Antibody replacements on ribosomal protein uL24

The surface covered by this antibody Fv mixes the strands and loops of large ribosomal subunit protein uL24, from Bacteria candidate phyla, with arginines and glutamates lying beside nonpolar side chains. All structures and binding effects described here are inferred by computation, and none has been observed.

Target: MRSNKIKTKKLKFHIKKNDLVEVITGEEKERRGRVLEIISEKTMAIVEGINLVKKHQRARSQTKPSGIVTVPAPIHVSNLVLICPKCGKKAKVRMERIENKRVRICRKCGESIE

Starting design: VH: QVQLVQSGPEVKKPGASVKVSCKASGYTFKKYYISWVRQAPGQGLEWLGWIYPRNGLTNYAQKFQGRVTMTTDTSTSTASMELRSLRSDDTAVYYCARESNLGADGSSSSFGFGFAPWGQGTLVTVSS VL: DIQMTQSPVSLSASVGDRVTITCRASQSGIWRYNWYQQKPGRAPKLLIYYAGNSQTGGPSRFSGRGSETEFSLTISSLQPEDFATYYCQQSSWQLMTFGQGTKLEIK

Predicted structure:
């Protein structure tokens, strides 16, 4: 039996790359950052300036010497809330289909979010 | 009122080290990153690095990597910056600055919303 | 490394004038940028944060505008207290870079 079913509505579609988000739990609570990357298979995100850790980077060439760099580590999307770009408030979204496009709607102000 | 008050001026010889301190008040010290920025006489602003008081995490500008150490003491709400192997071109006013809190509802920000407030500056003179 | 190039390096203007200072980043992308005012003998003061947002409580005559690599600060009606040096800044957790500054002198 073949299954082509895509489970898109249970995951990360409330939070996308380039969203401004706020951390709602843990050590980084209340800090904000822009989403740099979504890791769909783990329901995680890389958020600018959030969950920063030191990482030892091995030398790969003359132009990329080894050293210790600071990078944002993945954080589970359940720890994040969207900051609506239209109203500026912490908001949950609902999904609507408008003109064959899936669109996020801010539940606080009712505006669409790209 | 949020304030950052820095230690007094320093005069050093080449090869020595200097430690500048920055005492914070009026806010939760652990919550905000502290950056250090310097300004040579008649010149612009140059960022040295930041420290996160909550966990001591630091990030230094490449130019200063290996010569600078930033620390905090959360019990006294004090940030410190030590610059080693001083040269005459390290003569500058050194500032501490807190990451600003410019979120829509006053939430903490993460890097990129600028620095406010700044300390008053500490002149470090390096001369033979 | 990212270079931030301001222009002009200096300018003179009269009270009431509209002035614009520009800043160019050497790399493209979505960058957070801010503007600071610095008076002689004083620490810099944050005026405008995150590209086009004014600081809450700051003078409304200051506005920022820009996209990608070109950013500007406009003072709509210059006041005597606006005599200062102005700096643009981009920042990220990795690197924070200032422009070289623009000295604004009032005639």
């Amino acid at each position: 039996m073949r299954s082509n079913k895509i489970k898109t509505k249970k995951l990360k579609f409330h939070i996308k790359k380039n969203d401004l988000v706020e951390v709602i739990t843990g050590e980084e609570k209340e800090r904000r950052g822009r989403v740099l990357e979504i890791i769909s298979e783990k329901t995680m995100a890389i958020v600018e300036g959030i969950n920063l850790v030191k990482k030892h980077q091995r030398a790969r060439s003359q132009t990329k010497p080894s050293g210790i760099v600071t990078v944002p580590a993945p954080i589970h999307v359940s720890n994040l809330v969207l900051i609506c770009p239209k109203c500026g408030k912490k908001a949950k979204v609902r999904m609507e289909r408008i003109e064959n496009k899936r669109v996020r709607i801010c539940r606080k102000c009712g505006e669409s979010i790209e | 009122q949020v304030q950052l008050v820095q230690s007094g001026p320093e005069v050093k010889k080449p090869g020595a080290s200097v430690k500048v301190s920055c005492k914070a008040s009026g806010y939760t010290f652990k919550k905000y990153y502290i950056s250090w920025v310097r300004q040579a006489p008649g010149q612009g602003l140059e960022w040295l690095g930041w420290i996160y008081p909550r966990n001591g995490l630091t990030n230094y500008a490449q130019k200063f990597q290996g010569r600078v150490t930033m620390t905090t003491d959360t019990s006294t709400s004090t940030a410190s910056m030590e610059l080693r192997s001083l040269r005459s071109d390290d003569t500058a006013v050194y500032y501490c600055a807190r990451e600003s809190n410019l979120g829509a509802d006053g939430s903490s920000s993460s890097f990129g919303f600028g620095f406010a407030p700044w300390g008053q500056g500490t002149l470090v003179t390096v001369s033979s | 490394d990212i270079q931030m190039t301001q222009s002009p390096v200096s300018l003179s203007a009269s009270v009431g004038d509209r002035v614009t200072i520009t800043c160019r980043a050497s790399q493209s992308g979505i960058w957070r940028y801010n503007w600071y005012q610095q008076k002689p003998g004083r620490a810099p003061k944050l005026l405008i944060y995150y590209a086009g947002n004014s600081q809450t409580g700051g003078p409304s005559r200051f506005s920022g505008r820009g996209s990608e690599t070109e950013f500007s600060l406009t003072i709509s009606s210059l006041q005597p207290e606006d005599f200062a040096t102005y700096y643009c800044q981009q920042s990220s957790w990795q690197l924070m870079t200032f422009g070289q500054g623009t000295k604004l002198e009032i005639k």

Antibody residues are marked HC (heavy chain) or LC (light chain) and numbered sequentially along each chain. Unmarked residues belong to the target. The starting design is the first lead.

1. What happens with HC Tyr33Pro, HC Glu99Asp and LC Trp93Glu? The mutant comes out behind in the prediction. In CDR-H1, proline keeps the tyrosine's contact with Arg31 but loses Leu52. In CDR-H3, the shorter aspartate drops the salt bridge to Arg31. In CDR-L3, glutamate gives up the tryptophan's packing on Leu36, Glu48, Leu52, Thr70 and Pro72, leaving a backbone hydrogen bond with Glu48. The pose shifts, and any of these losses could contribute.

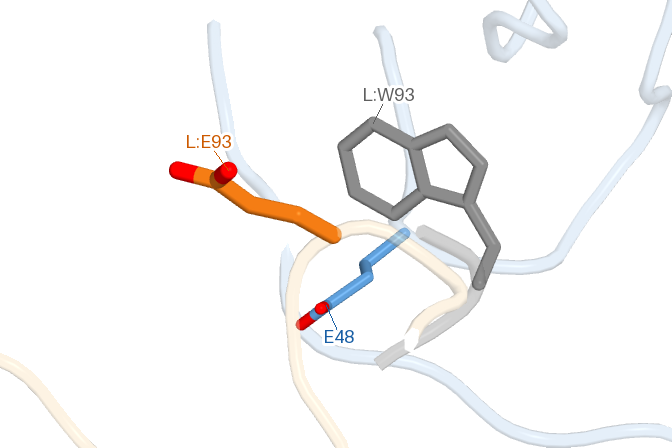
LC Trp93Glu near Glu48, with the old binder overlaid on the new pose (old side chain gray, new orange, target blue). Here and below, any dashes link polar atoms that lie close in one sampled model; the description keeps to bonds found in a majority of the models.

2. How does the pair HC Lys31Leu and HC Asn59Arg fare? Predicted affinity falls sharply, and no reliable pose emerges. Leucine cannot form the CDR-H1 lysine's salt bridge to Glu30. In CDR-H2, the asparagine only grazes Lys54 and Thr70, and an arginine there might repel Lys54.

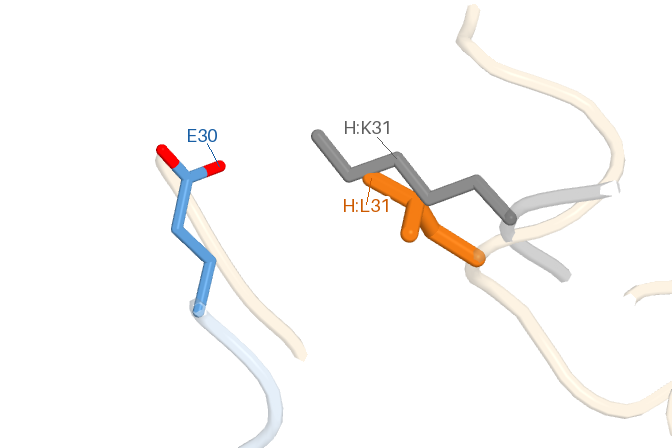
HC Lys31Leu beside Glu30.

3. What follows from HC Ser108Asp with LC Trp93Leu? The pair is predicted to be neutral, so the current lead stays. HC position 108, in CDR-H3, touches Arg32 only lightly either way. Leucine loses nearly all the tryptophan's contacts, but the pose shifts and neighboring LC Gln94 settles against Leu52, which may compensate.

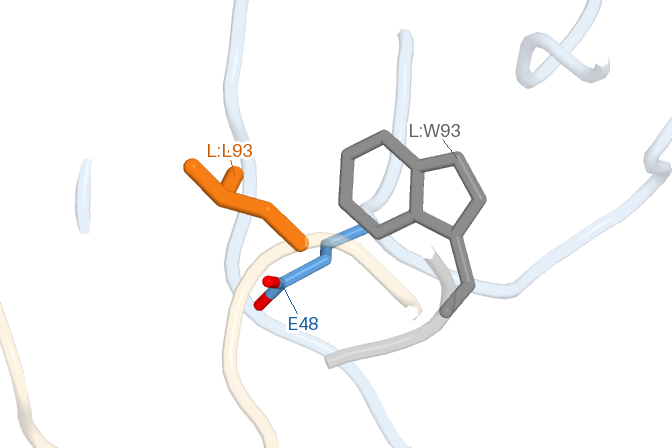
LC Trp93Leu near Glu48, with the old binder overlaid on the new pose.

4. What do HC Lys31Gln, HC Ser107Leu and LC Tyr50Phe do together? They are predicted to destabilize the complex. Glutamine retains the backbone hydrogen bond with Arg31 but has no charge to pair with Glu30. The other replacements remove faint contacts, from CDR-H3 to Glu30 and Arg32 and from CDR-L2 to Arg34. The salt bridge is the clearest loss, though the pose also moves.

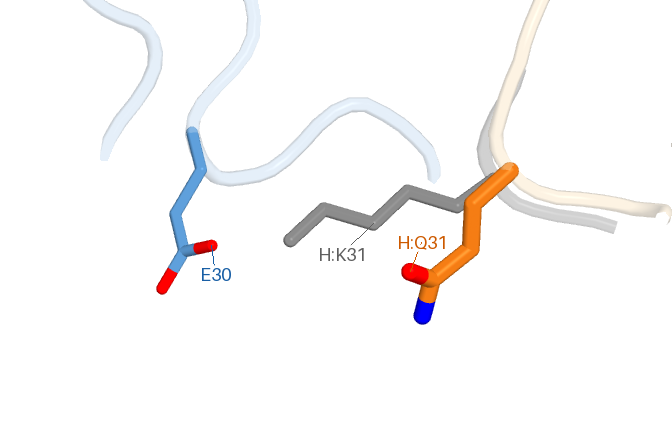
HC Lys31Gln beside Glu30.

5. What comes of HC Glu99Asp with HC Ser110Gly, both in CDR-H3? This mutant is computed to be unfavorable. Aspartate again fails to hold Arg31, suggesting that reach matters as well as charge. Glycine lacks a hydroxyl, and the serine's hydrogen bond to the Arg32 backbone disappears as the pose shifts.

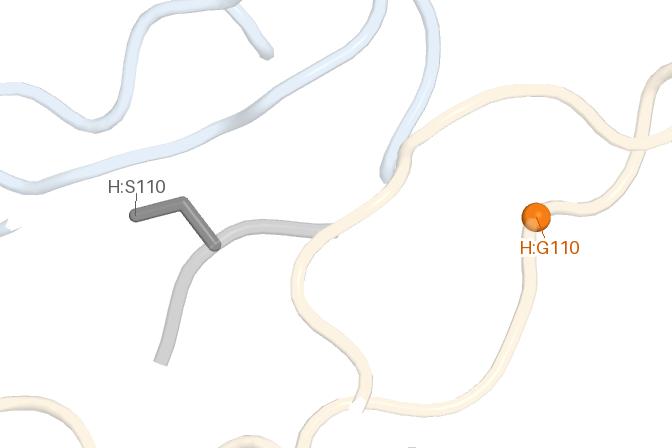
HC Ser110Gly, with the old binder overlaid on the new pose and no target residue close enough to draw.

6. How do HC Tyr52Ala, HC Ala104Gln and HC Ser110Gln compare with the current lead? Predicted affinity rises, and all three are carried forward. Alanine removes light CDR-H2 contacts with Glu28 and Arg31. In CDR-H3, HC position 104 trades packing on Gly88 for a hydrogen bond to Arg32, while HC Gln110 lies against that arginine instead of bonding to its backbone. HC Ser109 also gains a backbone hydrogen bond with Glu30. A closer fit around Arg32 may explain the gain.

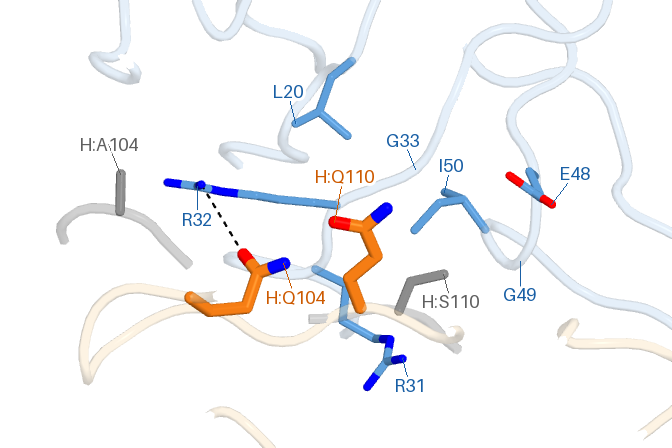
HC Ser110Gln and HC Ala104Gln among Leu20, Arg31, Arg32, Gly33 and Glu48.

7. What is the effect of HC Ser109Asp and HC Phe111Asp in CDR-H3? They are predicted to be strongly deleterious, leaving no dependable pose. In the current lead, the serine hydrogen-bonds to Arg31 and pairs backbone to backbone with Glu30 and Arg32, while the phenylalanine rests on Gly49. Carboxylates may be unwelcome near Glu30 and in place of a packed ring.

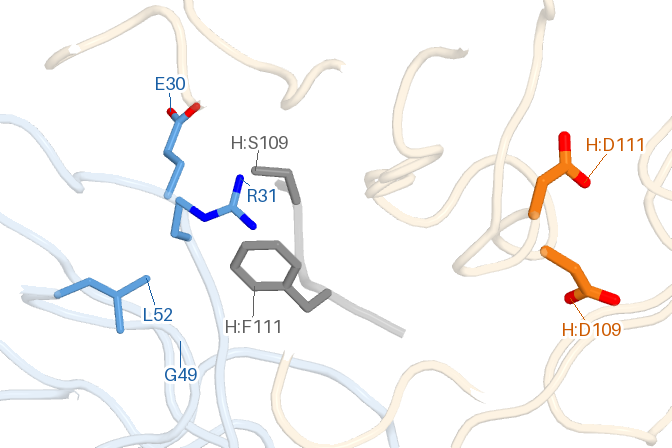
HC Ser109Asp and HC Phe111Asp, overlaid on the earlier pose near Glu30, Arg31, Gly49 and Leu52.

8. Where do HC Lys31Tyr, HC Gln104Tyr and LC Arg32Asn leave the design? It comes out far behind in the prediction and cannot be placed with confidence. The lysine now only brushes Glu30 and Arg31, but the glutamine hydrogen-bonds to Arg32. The CDR-L1 arginine forms a salt bridge with Glu48 while sitting close to the like-charged Arg34. Bulky rings and lost polar contacts are both possible causes.

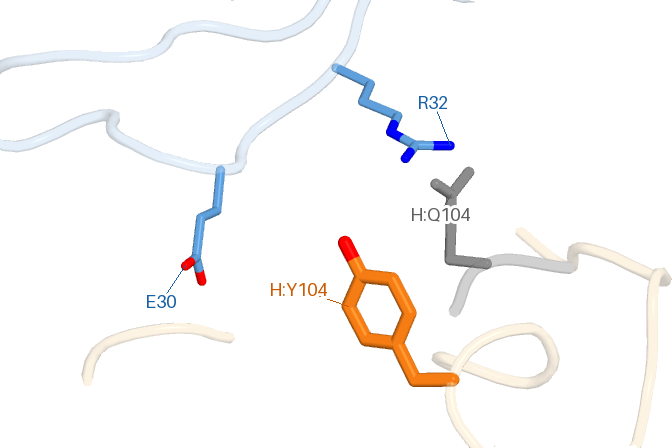
HC Gln104Tyr, overlaid on the earlier pose near Glu30 and Arg32.

9. What about HC Tyr33Asn, HC Asn55Glu and HC Phe111Leu? Together they are predicted to destabilize the complex severely, and the pose becomes uncertain. Smaller side chains replace the rings that lie on Arg31 and Gly49, probably weakening the packing. The CDR-H2 asparagine just reaches Glu27, which a glutamate could repel.

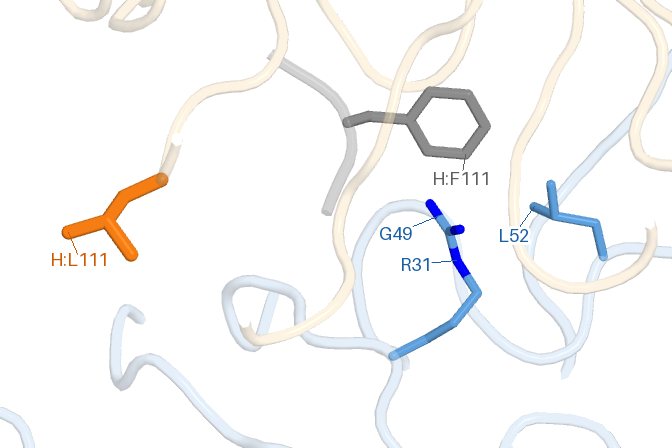
HC Phe111Leu, overlaid on the earlier pose near Arg31, Gly49 and Leu52.

10. How does the design respond to HC Asn59Tyr, HC Asp105Ser and HC Ser108Ala? Predicted affinity falls steeply. Tyrosine adds packing on Thr70, but CDR-H3 loses the aspartate's salt bridge to Arg32 and the serine's hydrogen bond to Glu22. Backbone hydrogen bonds from HC Thr58 to Lys54 and HC Ser109 to Glu30 also go. These polar losses seem to outweigh the new packing.

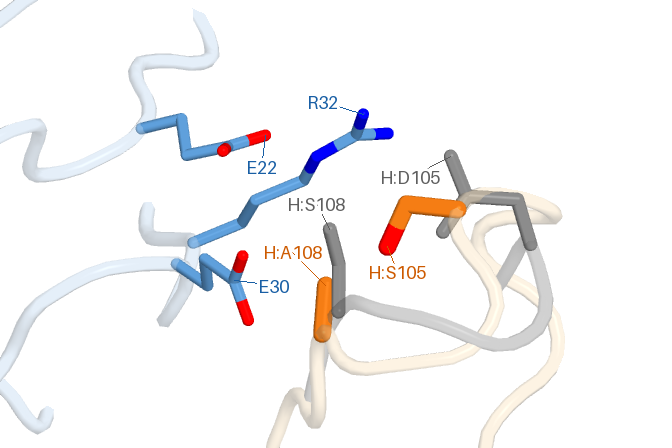
HC Ser108Ala and HC Asp105Ser near Glu22, Glu30 and Arg32.

11. What results from HC Ser109Pro, LC Arg32Gln and LC Gln94Met? The mutant is predicted to be beneficial and becomes the current lead. Proline packs on Arg31 and keeps the backbone pairing with Arg32, though not with Glu30. Glutamine gives up the Glu48 salt bridge but lies against Arg34 without charge repulsion. In CDR-L3, methionine replaces a residue with no lasting contact, packing on Glu48, Gly49, Leu52 and Pro72 and making a backbone hydrogen bond with Glu48. The pose shifts, and HC Asp105 loses its salt bridge. Nonpolar packing and relieved repulsion plausibly share the credit.

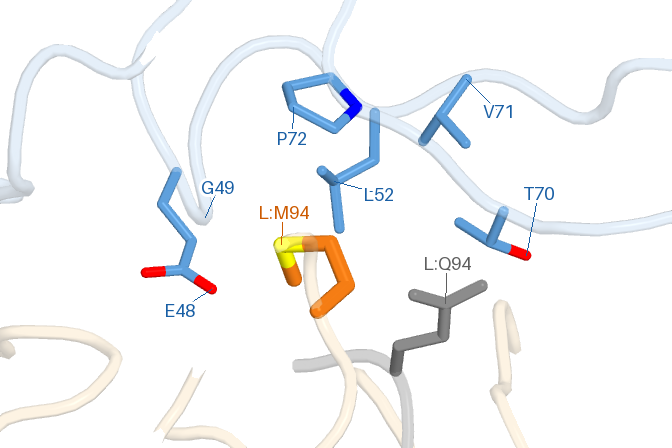
LC Gln94Met among Glu48, Gly49, Leu52, Thr70, Val71 and Pro72.

12. What happens when HC Ala52Tyr and HC Gln110Ser restore two starting residues? The pair is computed to be favorable, and both are kept. Tyrosine regains light contact with Glu28, Arg31 and Leu52, while serine only skims Arg31 and Arg32, where glutamine packed on Arg32. Elsewhere, HC Leu102 meets Leu20 and HC Lys31 loses a salt bridge to Glu30. These small changes do not clearly explain the gain.

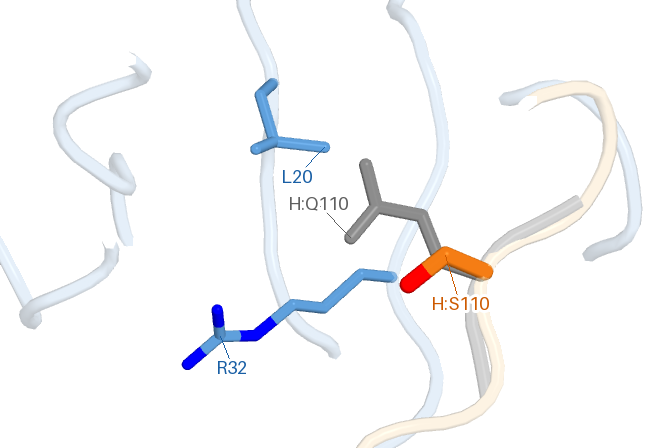
HC Gln110Ser near Leu20 and Arg32.

13. What do HC Tyr32His and HC Phe113Val bring? The mutant comes out behind in the prediction. Histidine loses a faint CDR-H1 contact with Arg31, and valine loses the CDR-H3 ring's packing on Leu20 and Gly33, probably because it is too short. The contacts of HC Leu102 with Leu20 and LC Ser91 with Glu48 vanish too.

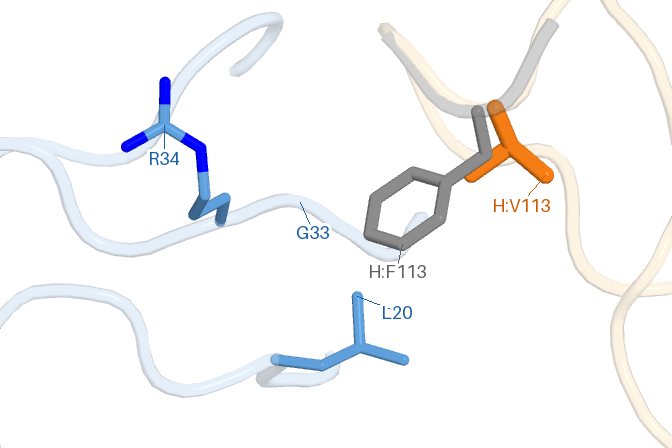
HC Phe113Val near Leu20, Gly33 and Arg34.

14. How do HC Pro109Ser and LC Trp31Thr fare? They are predicted to be deleterious. Serine keeps the backbone pairing with Arg32 and adds a hydrogen bond to Arg31. In CDR-L1, however, threonine scarcely reaches Asn18 and Arg34, which the tryptophan covers. HC Leu102 and LC Ser91 again lose their contacts. The missing ring is a plausible cause, although proline's rigidity may also matter.

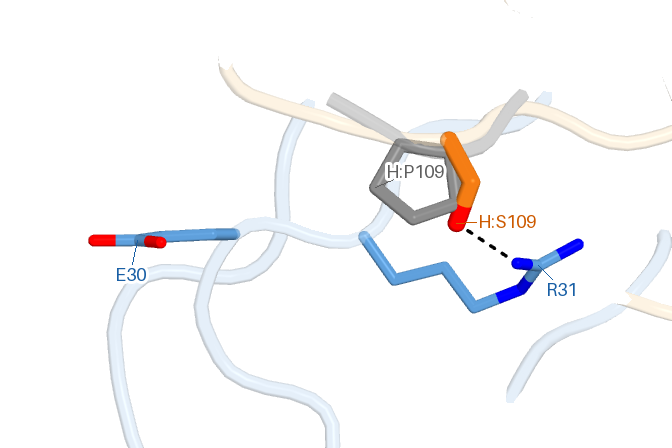
HC Pro109Ser near Glu30 and Arg31.

The best design is mutant 12, which comes out far ahead of the start in the prediction and has a confidently modelled interface. It retains HC Ala104Gln, HC Ser109Pro, LC Arg32Gln and LC Gln94Met, none of them tested alone.

Final design: VH: QVQLVQSGPEVKKPGASVKVSCKASGYTFKKYYISWVRQAPGQGLEWLGWIYPRNGLTNYAQKFQGRVTMTTDTSTSTASMELRSLRSDDTAVYYCARESNLGQDGSSPSFGFGFAPWGQGTLVTVSS VL: DIQMTQSPVSLSASVGDRVTITCRASQSGIWQYNWYQQKPGRAPKLLIYYAGNSQTGGPSRFSGRGSETEFSLTISSLQPEDFATYYCQQSSWMLMTFGQGTKLEIK

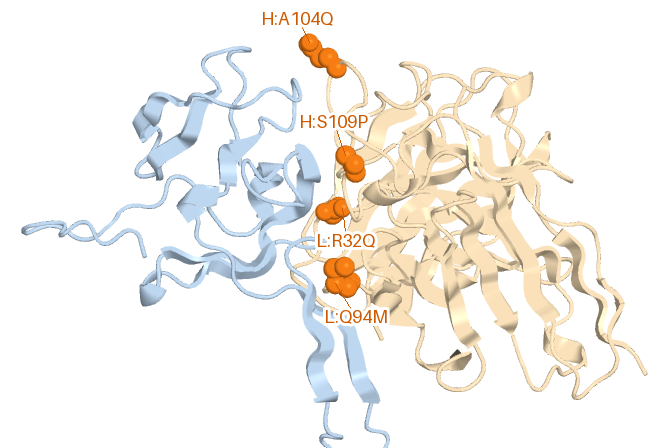
The final complex, with the target pale blue, the binder pale orange and side chains that differ from the start as orange spheres.

Against this target, the predictions favor a long acidic side chain at HC 99 to reach Arg31, backbone pairing from HC 109 and HC 111 to Arg32, and a hydroxyl at HC 108. They favor aromatic rings at HC 33 and HC 111 around Gly49, at HC 113 over Leu20, and at LC 31 against Arg34. The patch around Leu52, Thr70 and Pro72 suits nonpolar groups such as HC Trp50, HC Leu57 and LC Met94, while Arg34 appears to suit neutral glutamine at LC 32. With the caution that replacements always came in groups, the predictions argue against shortening HC Glu99, shrinking those rings, replacing HC Lys31, or adding acidic groups near Glu27, Glu30 and Glu48.